# Fitting a minibinder to a PTS EIIA type-2 domain-containing protein

This site poses a mixed chemical problem: leucine, alanine and phenylalanine offer a nonpolar surface, while nearby arginines carry charges that need water or a polar partner. The target is a PTS EIIA type-2 domain-containing protein from the Sinorhizobium/Ensifer group, and the binder has 66 residues.

Target sequence, possibly one domain of the protein: MQIDDFHWQRELIIKTPCLDRRSALHTIAEDLSERSGIEVRDLFEALEVREALGSTGFGGGFALPHALVPALRSPVKVLMTLRNGIDFSSPDDRPVDILLAVLWPRGEHQGFLPALAKLCRPFRSVRVLDGLRGAQSRTEAMMVLQMFTSPEGLPSLNRKVVGEKAI

Starting binder: MSAKEIIEKVKDGLEKGGEEFPKKRPGQFLNFVIDLEDIIKNSKDEKLRKQAEELLKEKEKIFEKQ

Here is the predicted structure of the unmutated complex.
Amino acid sequence: MQIDDFHWQRELIIKTPCLDRRSALHTIAEDLSERSGIEVRDLFEALEVREALGSTGFGGGFALPHALVPALRSPVKVLMTLRNGIDFSSPDDRPVDILLAVLWPRGEHQGFLPALAKLCRPFRSVRVLDGLRGAQSRTEAMMVLQMFTSPEGLPSLNRKVVGEKAI
Amino acid sequence: MSAKEIIEKVKDGLEKGGEEFPKKRPGQFLNFVIDLEDIIKNSKDEKLRKQAEELLKEKEKIFEKQ
């Protein structure tokens, strides 16, 4: 597989005109339903129940909606950008316009936290978030993600550690 | 911020947030997880690496059981 470990090809929804948190979570559930075969209602309820425990907003306009889903056999995710920011009850009161949603099999708790941490790491960068805000298509968003999340997706110096010291 | 300062910030956040912290503020909790992972990988101070490993194990248990 030449595309990085995140498989972003079908996991991007760009510039969605959602009006509020509920509609954003529902749009996410519709997308994940298509790729998991689980009913939209079940995924939407799982996301809403989890969000009700406490906002998944990070601040900076980014949120990580996530839930454990009993019927799910393997993890599914989607990155969605919004045309306009929405109230997500984020800790900094900033509207959210970038959401990474992750659903995980309920019977397979092992690895869930490390996976969330790995997936959200690029979005701690203001440059990544601003790049995604500027993306007007799935192709542009994928290019931003490849630039910042794949070791092989970025230009790198072809210098070994020894070459860095000797020269 | 130094690795020692990060560890103290993480400890303080856990104490103030209590057992509900991973549920109530998962974003800040995940940022702490990432910071601890970076200390484990990059710190030259073995004592600080072990402190970060112990904290990370405690957080994983809390997250998975809640």
């Amino acid at each position: 597989m030449q595309i990085d470990d995140f498989h972003w090809q079908r996991e991007l929804i760009i510039k969605t005109p959602c009006l509020d948190r509920r509609s954003a979570l529902h749009t996410i559930a519709e997308d994940l339903s298509e790729r998991s075969g689980i009913e939209v209602r079940d995924l939407f309820e799982a996301l809403e129940v989890r969000e009700a425990l406490g906002s998944t907003g990070f601040g900076g306009g980014f949120a990580l909606p996530h839930a454990l889903v009993p019927a799910l056999r393997s993890p599914v995710k989607v990155l969605m950008t919004l045309r306009n920011g929405i109230d997500f009850s984020s800790p900094d009161d900033r509207p959210v316009d970038i959401l990474l949603a992750v659903l995980w099999p309920r019977g397979e708790h092992q690895g869930f936290l490390p996976a969330l941490a790995k997936l959200c790491r690029p979005f701690r960068s203001v440059r990544v978030l601003d790049g995604l805000r500027g993306a007007q298509s799935r192709t542009e968003a994928m290019m931003v993600l490849q630039m910042f999340t794949s070791p092989e997706g970025l230009p790198s110096l072809n210098r070994k550690v020894v070459g860095e010291k000797a020269i | 911020m130094s690795a020692k300062e990060i560890i103290e910030k993480v400890k303080d956040g856990l104490e103030k947030g209590g057992e509900e912290f991973p549920k109530k503020r998962p974003g800040q909790f995940l940022n702490f997880v990432i910071d601890l992972e970076d200390i484990i990988k990059n710190s030259k101070d073995e004592k600080l690496r072990k402190q970060a490993e112990e904290l990370l194990k405690e957080k994983e248990k809390i997250f998975e059981k809640q």

Every structure here is predicted and every binding outcome is inferred from those models, with nothing measured. Each mutant carries one or two swaps in the binder and is compared with the current lead, the best design so far.

## Lys24 to Trp and Asp35 to Tyr

Swapping Lys24 to Trp and Asp35 to Tyr ranks far worse than the start. Loop residue Lys24 only grazes the target, whereas Asp35 in helix 2 forms a salt bridge with target Arg124. Losing that charge pair may matter, but the mutant cannot be placed reliably and neither swap is isolated.

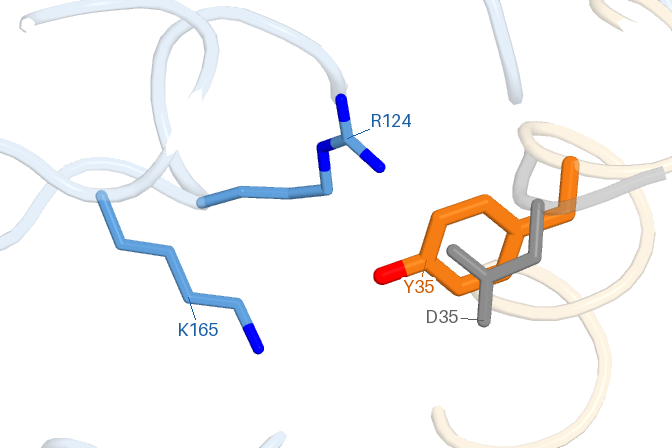
Asp35 to Tyr near target Arg124 and Lys165, with the old side chain gray, the new one orange and target residues blue. In every panel, a dashed line is a polar contact in that particular model; only those that persist from model to model count as bonds in the text.

## Pro22 to Arg

Pro22 to Arg is predicted to impair binding. Either residue only brushes target Arg50, so contacts do not explain the drop. Proline's restricted backbone may help shape this binder loop.

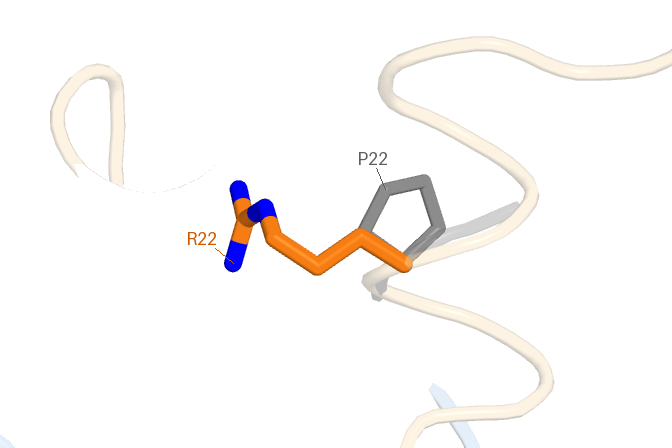
Pro22 to Arg, with no target residue close enough to draw.

## Lys59 to Arg

Lys59 to Arg scores about level with the current lead and is not kept. This helix 3 position stays positive and has no lasting target contact either way.

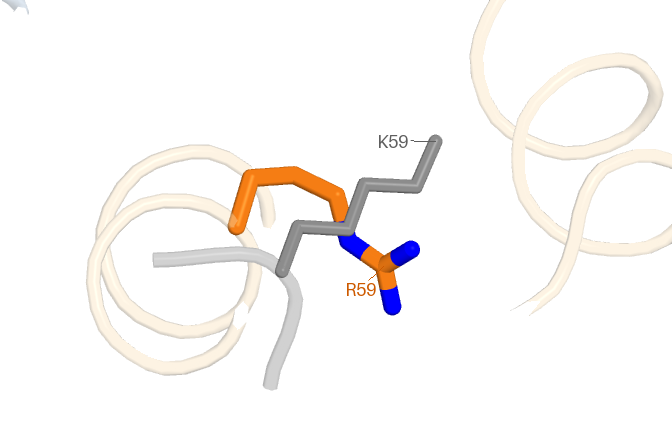
Lys59 to Arg, with no target residue in drawing range.

## Glu37 to Leu

Glu37 to Leu leaves the ranking essentially unchanged. A salt bridge from helix 2 to target Arg121 gives way to glancing contacts with target Pro114, Ala117 and Lys118. Gains elsewhere, including binder Ile34 against target Cys120, may offset the loss. Glu37 stays.

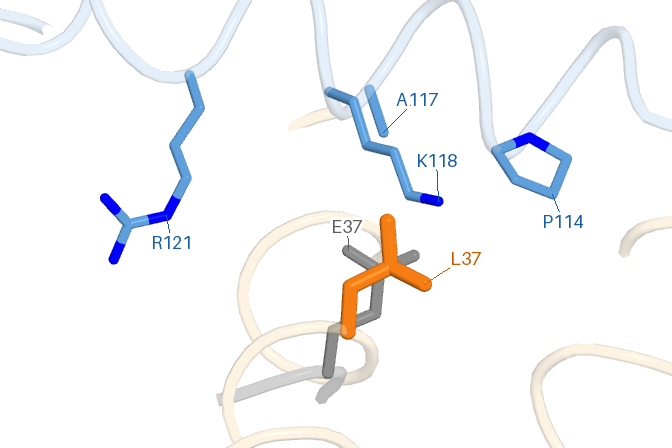
Glu37 to Leu beside target Pro114, Ala117, Lys118 and Arg121.

## Gln28 to Leu

Gln28 to Leu is superior by the score and becomes the current lead. Gln28 in helix 2 skims target Pro91, while leucine has no steady target partner, so the benefit is probably indirect. Binder Pro22 gains a backbone hydrogen bond to target Arg50 and binder Phe63 reaches target Leu116, although binder Glu60 loosens from target Leu113.

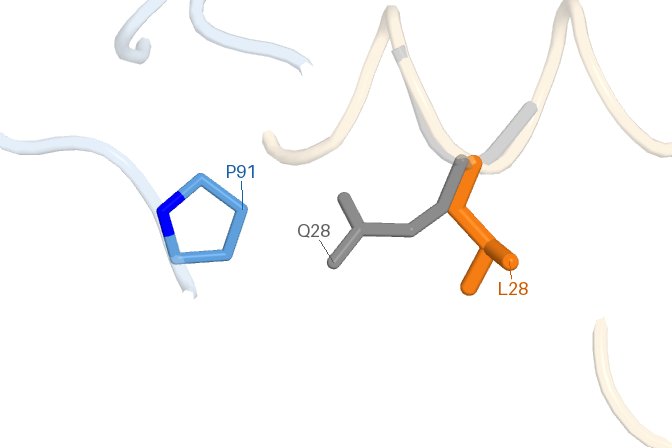
Gln28 to Leu near target Pro91.

## Pro26 to Thr and Glu60 to Asp

Together, Pro26 to Thr and Glu60 to Asp score far below the current lead. The proline ring rests against target Ser55, Thr56 and His66, a fit that threonine trades for a hydrogen bond to target Arg50. Binder position 60 remains marginal, making the lost ring the likelier, though unproven, cause.

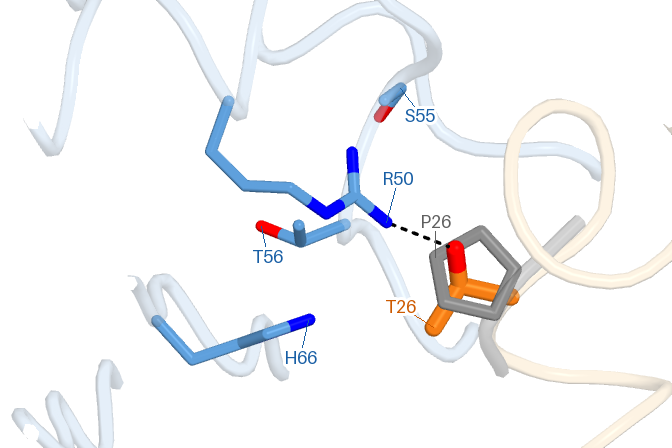
Pro26 to Thr among target Arg50, Ser55, Thr56 and His66.

## Leu30 to Arg and Asp38 to Glu

Leu30 to Arg with Asp38 to Glu is predicted to impair binding severely. Beforehand, Leu30 sits against target Phe58, Leu113, Leu116 and Ala117, and Asp38 pairs with target Arg121. The mutant has no dependable pose. Burying a charge in that nonpolar patch is plausibly costlier than lengthening an acid.

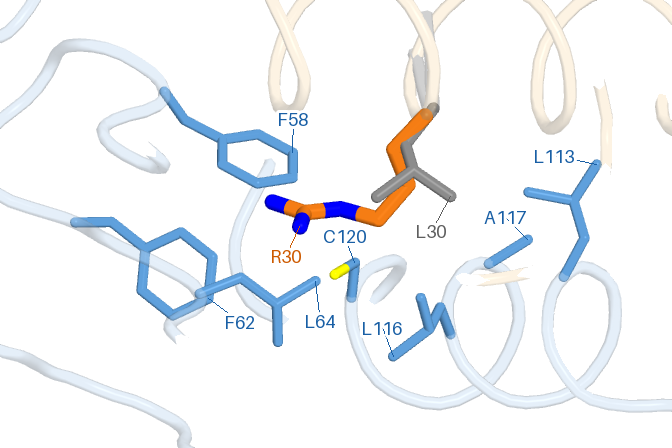
Leu30 to Arg laid onto the earlier pose, with target residues including Phe58, Leu113, Leu116 and Ala117.

## Lys23 to Gln

Lys23 to Gln ranks about the same and is not adopted. Both residues lie against target Leu53 and make a backbone hydrogen bond to target Arg50, neither of which needs lysine's charge.

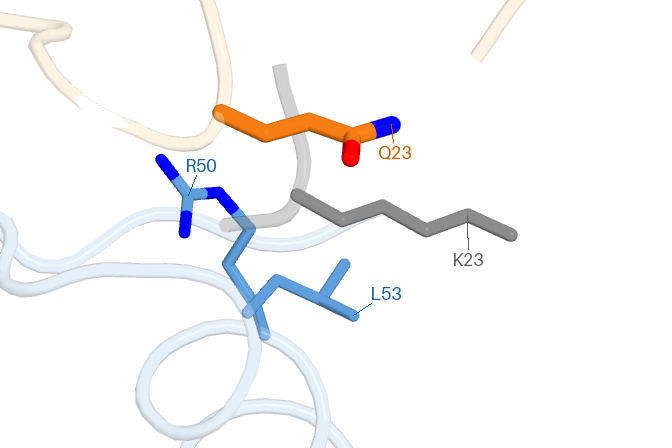
Lys23 to Gln beside target Arg50 and Leu53.

## Leu30 to Ile and Glu60 to His

Leu30 to Ile with Glu60 to His is predicted to improve binding, and both carry forward. Isoleucine, branching nearer the backbone, keeps target Phe58, Leu116 and Ala117 while exchanging Leu113 for Cys120. Histidine settles against target Leu113 and Pro114, where glutamate only grazed Leu113. Either swap, or both, may cover the nonpolar surface better.

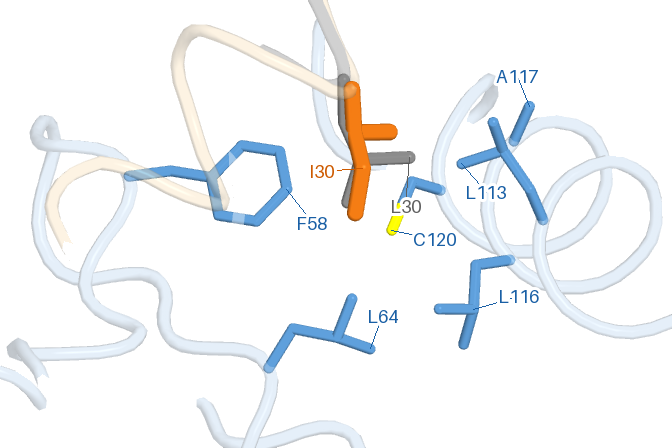
Leu30 to Ile among target Phe58, Leu64, Leu113, Leu116, Ala117 and Cys120.

## Phe21 to Trp and Lys61 to Arg

The mutant with Phe21 to Trp and Lys61 to Arg scores above the current lead and replaces it. Neither the loop position nor the helix 3 position holds a target contact before or after, so the contacts leave this gain unexplained.

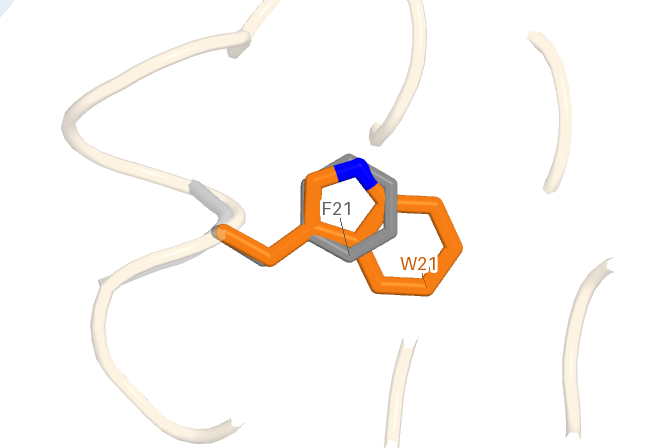
Phe21 to Trp, with no target residue near enough to show.

## Arg25 to Ile

Arg25 to Ile makes no appreciable difference to the score, so arginine stays. The binder loop loses a faint contact with target Pro91 that apparently contributes little.

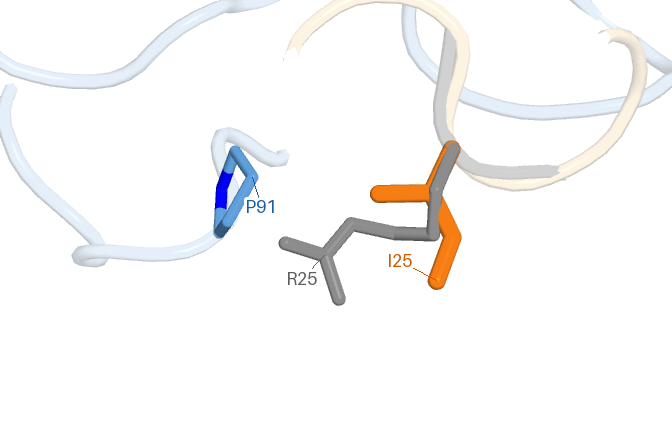
Arg25 to Ile near target Pro91.

## Pro26 to Ala and Ile30 to Val

Pro26 to Ala plus Ile30 to Val is inferior by the score. Alanine retains target Thr56 but loses Ser55 and His66. Valine meets target Phe58 and Cys120 but lacks isoleucine's packing with Leu116 and Ala117. Both side chains shrink, probably leaving the interface less well filled.

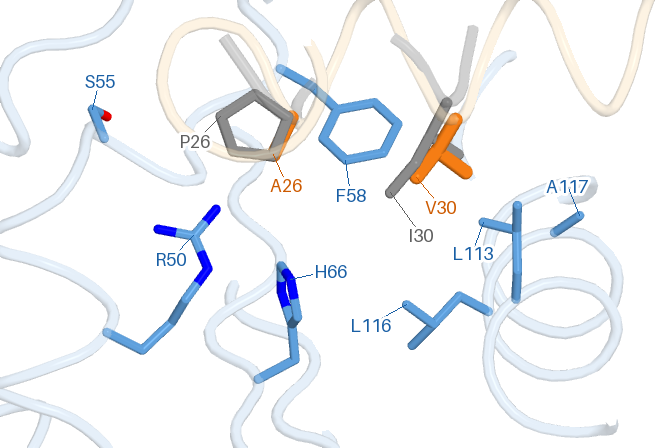
Ile30 to Val and Pro26 to Ala, with target residues including Ser55, Phe58, His66, Leu116 and Ala117.

## Pro22 to Gln and Asp38 to Trp

Combining Pro22 to Gln with Asp38 to Trp ranks far worse. The loop loses a backbone hydrogen bond to target Arg50, and tryptophan replaces the salt bridge to target Arg121 with packing against target Val162. Binder Lys23, Asn31 and Phe63 also lose contacts, suggesting a broad disturbance from either or both swaps.

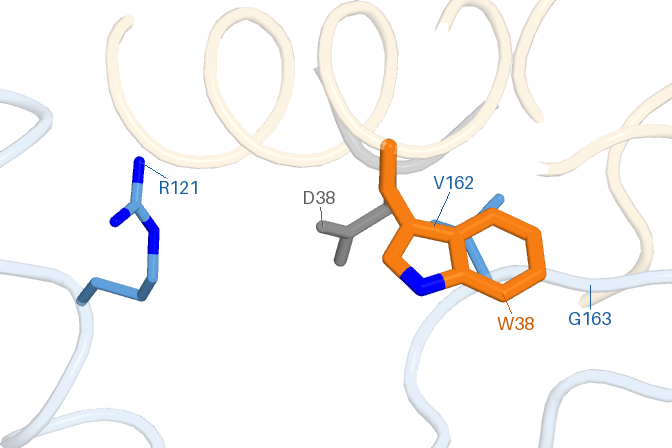
Asp38 to Trp near target Arg121, Val162 and Gly163.

## Gly27 to Ile and Ile34 to Phe

Gly27 to Ile with Ile34 to Phe is far inferior by the score. Where glycine hardly meets the target, isoleucine contacts target Thr56, Phe58, Leu64 and His66, while Phe34 keeps its predecessor's partners. However, the binder shifts, and its loop loses contacts with target Arg50 and Leu53. Extra bulk on helix 2 may prevent the original seating.

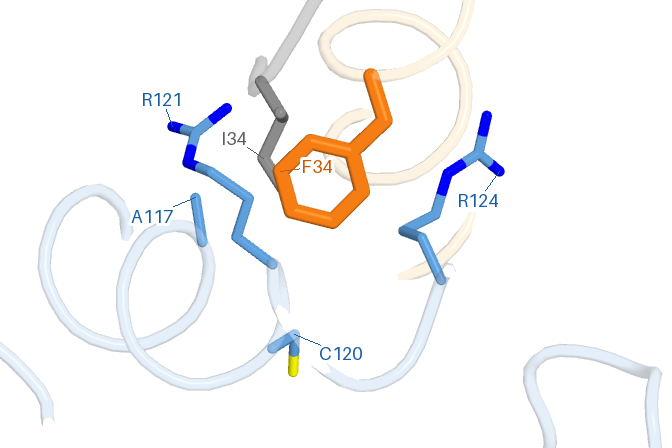
Ile34 to Phe against target Ala117, Cys120, Arg121 and Arg124.

## Arg25 to Trp and Glu64 to Asp

Arg25 to Trp with Glu64 to Asp roughly ties the current lead, and neither is kept. Tryptophan finds no steady partner, while the shorter acid on helix 3 retains target His109 and loses Gln110. Both positions seem tolerant.

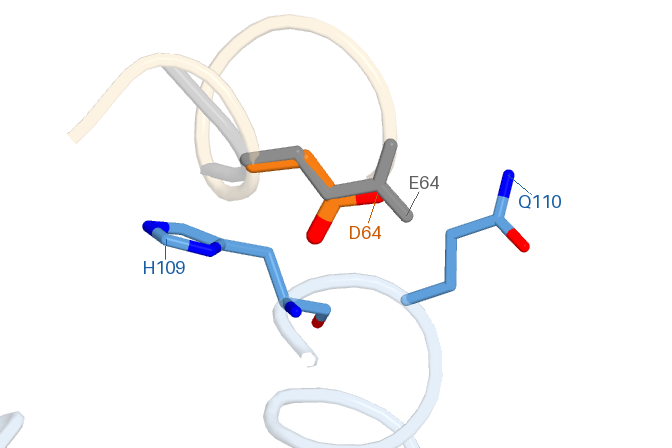
Glu64 to Asp beside target His109 and Gln110.

## Phe29 to Tyr

Phe29 to Tyr scores about the same, so phenylalanine remains. Adding a hydroxyl to this helix 2 ring loosens its contact with target Leu113 at no evident cost.

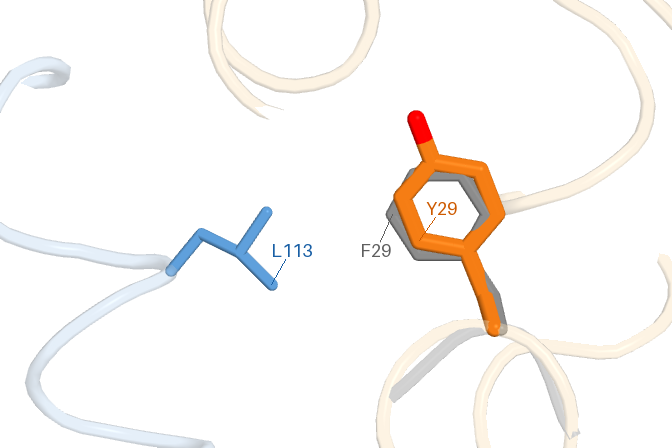
Phe29 to Tyr beside target Leu113.

## Pro22 to Leu and Lys23 to Gln

Pro22 to Leu with Lys23 to Gln ranks worse. Both backbone hydrogen bonds to target Arg50 survive, but binder Phe29 loses its packing against target Leu113. Since Lys23 to Gln alone is neutral in an earlier lead, suspicion falls on removing proline, consistent with Pro22 to Arg.

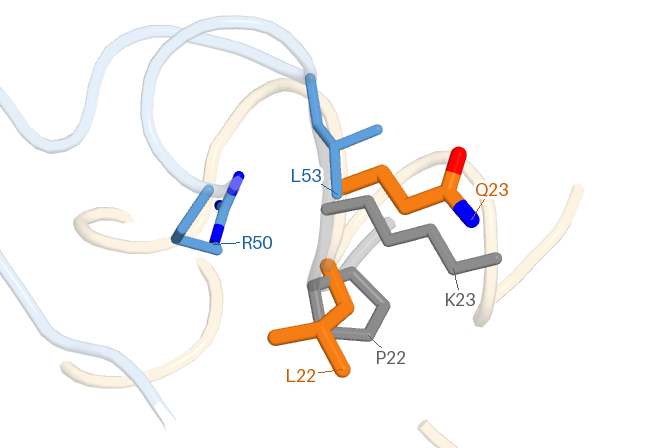
Lys23 to Gln and Pro22 to Leu near target Arg50 and Leu53.

## Phe29 to Asp and Ile34 to Val

Phe29 to Asp plus Ile34 to Val scores far below the current lead. Aspartate gives up target Leu113, valine gives up target Cys120, and the binder loop sheds contacts too. Reduced nonpolar coverage is a plausible cause, though each swap's share is unknown.

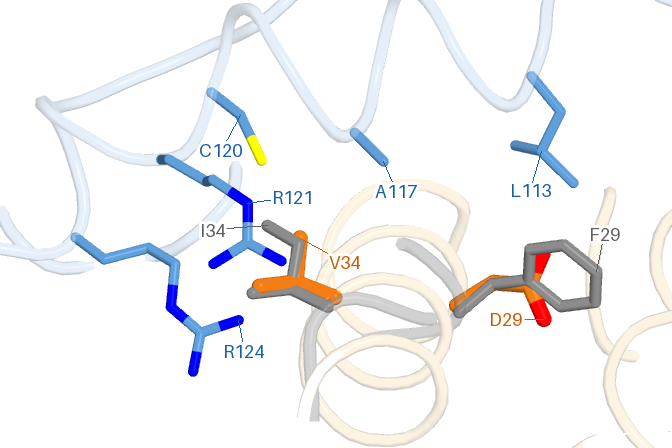
Ile34 to Val and Phe29 to Asp with target Leu113, Ala117, Cys120, Arg121 and Arg124.

## Phe29 to Leu and Asp35 to Ile

Phe29 to Leu with Asp35 to Ile is predicted to impair binding greatly. The swaps remove the ring beside target Leu113 and the acid paired with target Arg124, and no reliable pose emerges. Both mutants lacking Asp35 behave this way, which implicates its salt bridge without isolating it.

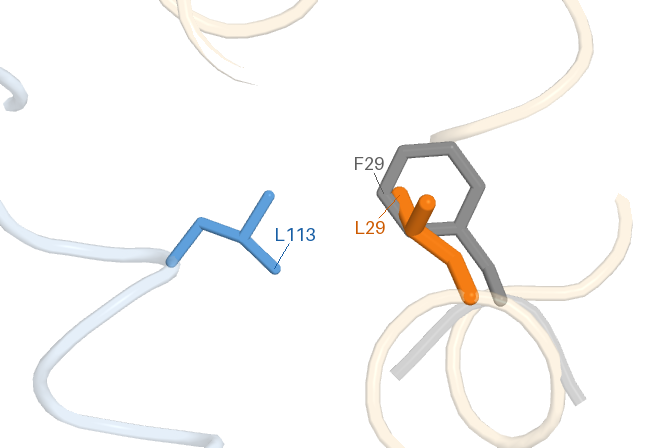
Phe29 to Leu near target Leu113.

## The final design

The overall best design carries Phe21 to Trp, Gln28 to Leu, Leu30 to Ile, Glu60 to His and Lys61 to Arg. It ranks far better than the start and has a confidently predicted interface.

Final binder: MSAKEIIEKVKDGLEKGGEEWPKKRPGLFINFVIDLEDIIKNSKDEKLRKQAEELLKEKHRIFEKQ

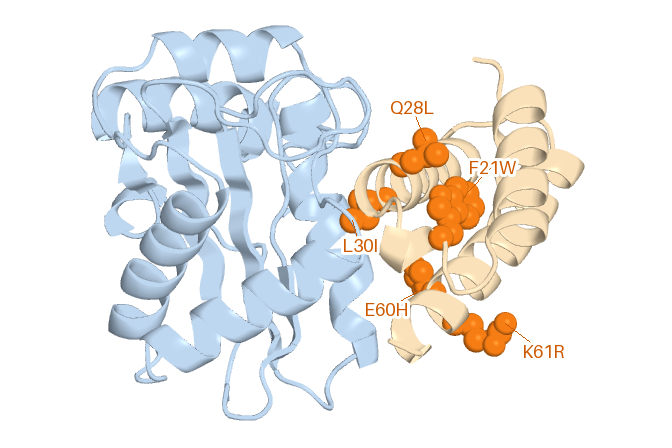
The final complex, with the target pale blue, the binder pale orange and side chains that differ from the start as orange spheres.

## What this target wants from a binder

The predictions favor a nonpolar face on helix 2, with Ile30 against target Phe58, Leu116 and Ala117, and Ile34 beside target Ala117 and Cys120. Binder Phe29, Val33, His60 and Phe63 surround target Leu113, with tyrosine also tolerated at 29.

Around that core, they favor acids at binder positions 35 and 38, facing target Arg124 and Arg121 respectively, while the acid at 37 is replaceable. Binder Asn31 adds hydrogen bonding to target Arg124. Proline is preferred at binder position 26, against target Ser55, Thr56 and His66, and at 22, in the loop that makes backbone hydrogen bonds to target Arg50.

The predictions disfavor replacing those prolines, removing the acids at 35 and 38, placing charge at 29 or 30, shrinking the core isoleucines, or adding bulk at 27 and 34 together. Most of these cautions rest on paired swaps, so they are firmer for the combinations than for any single position.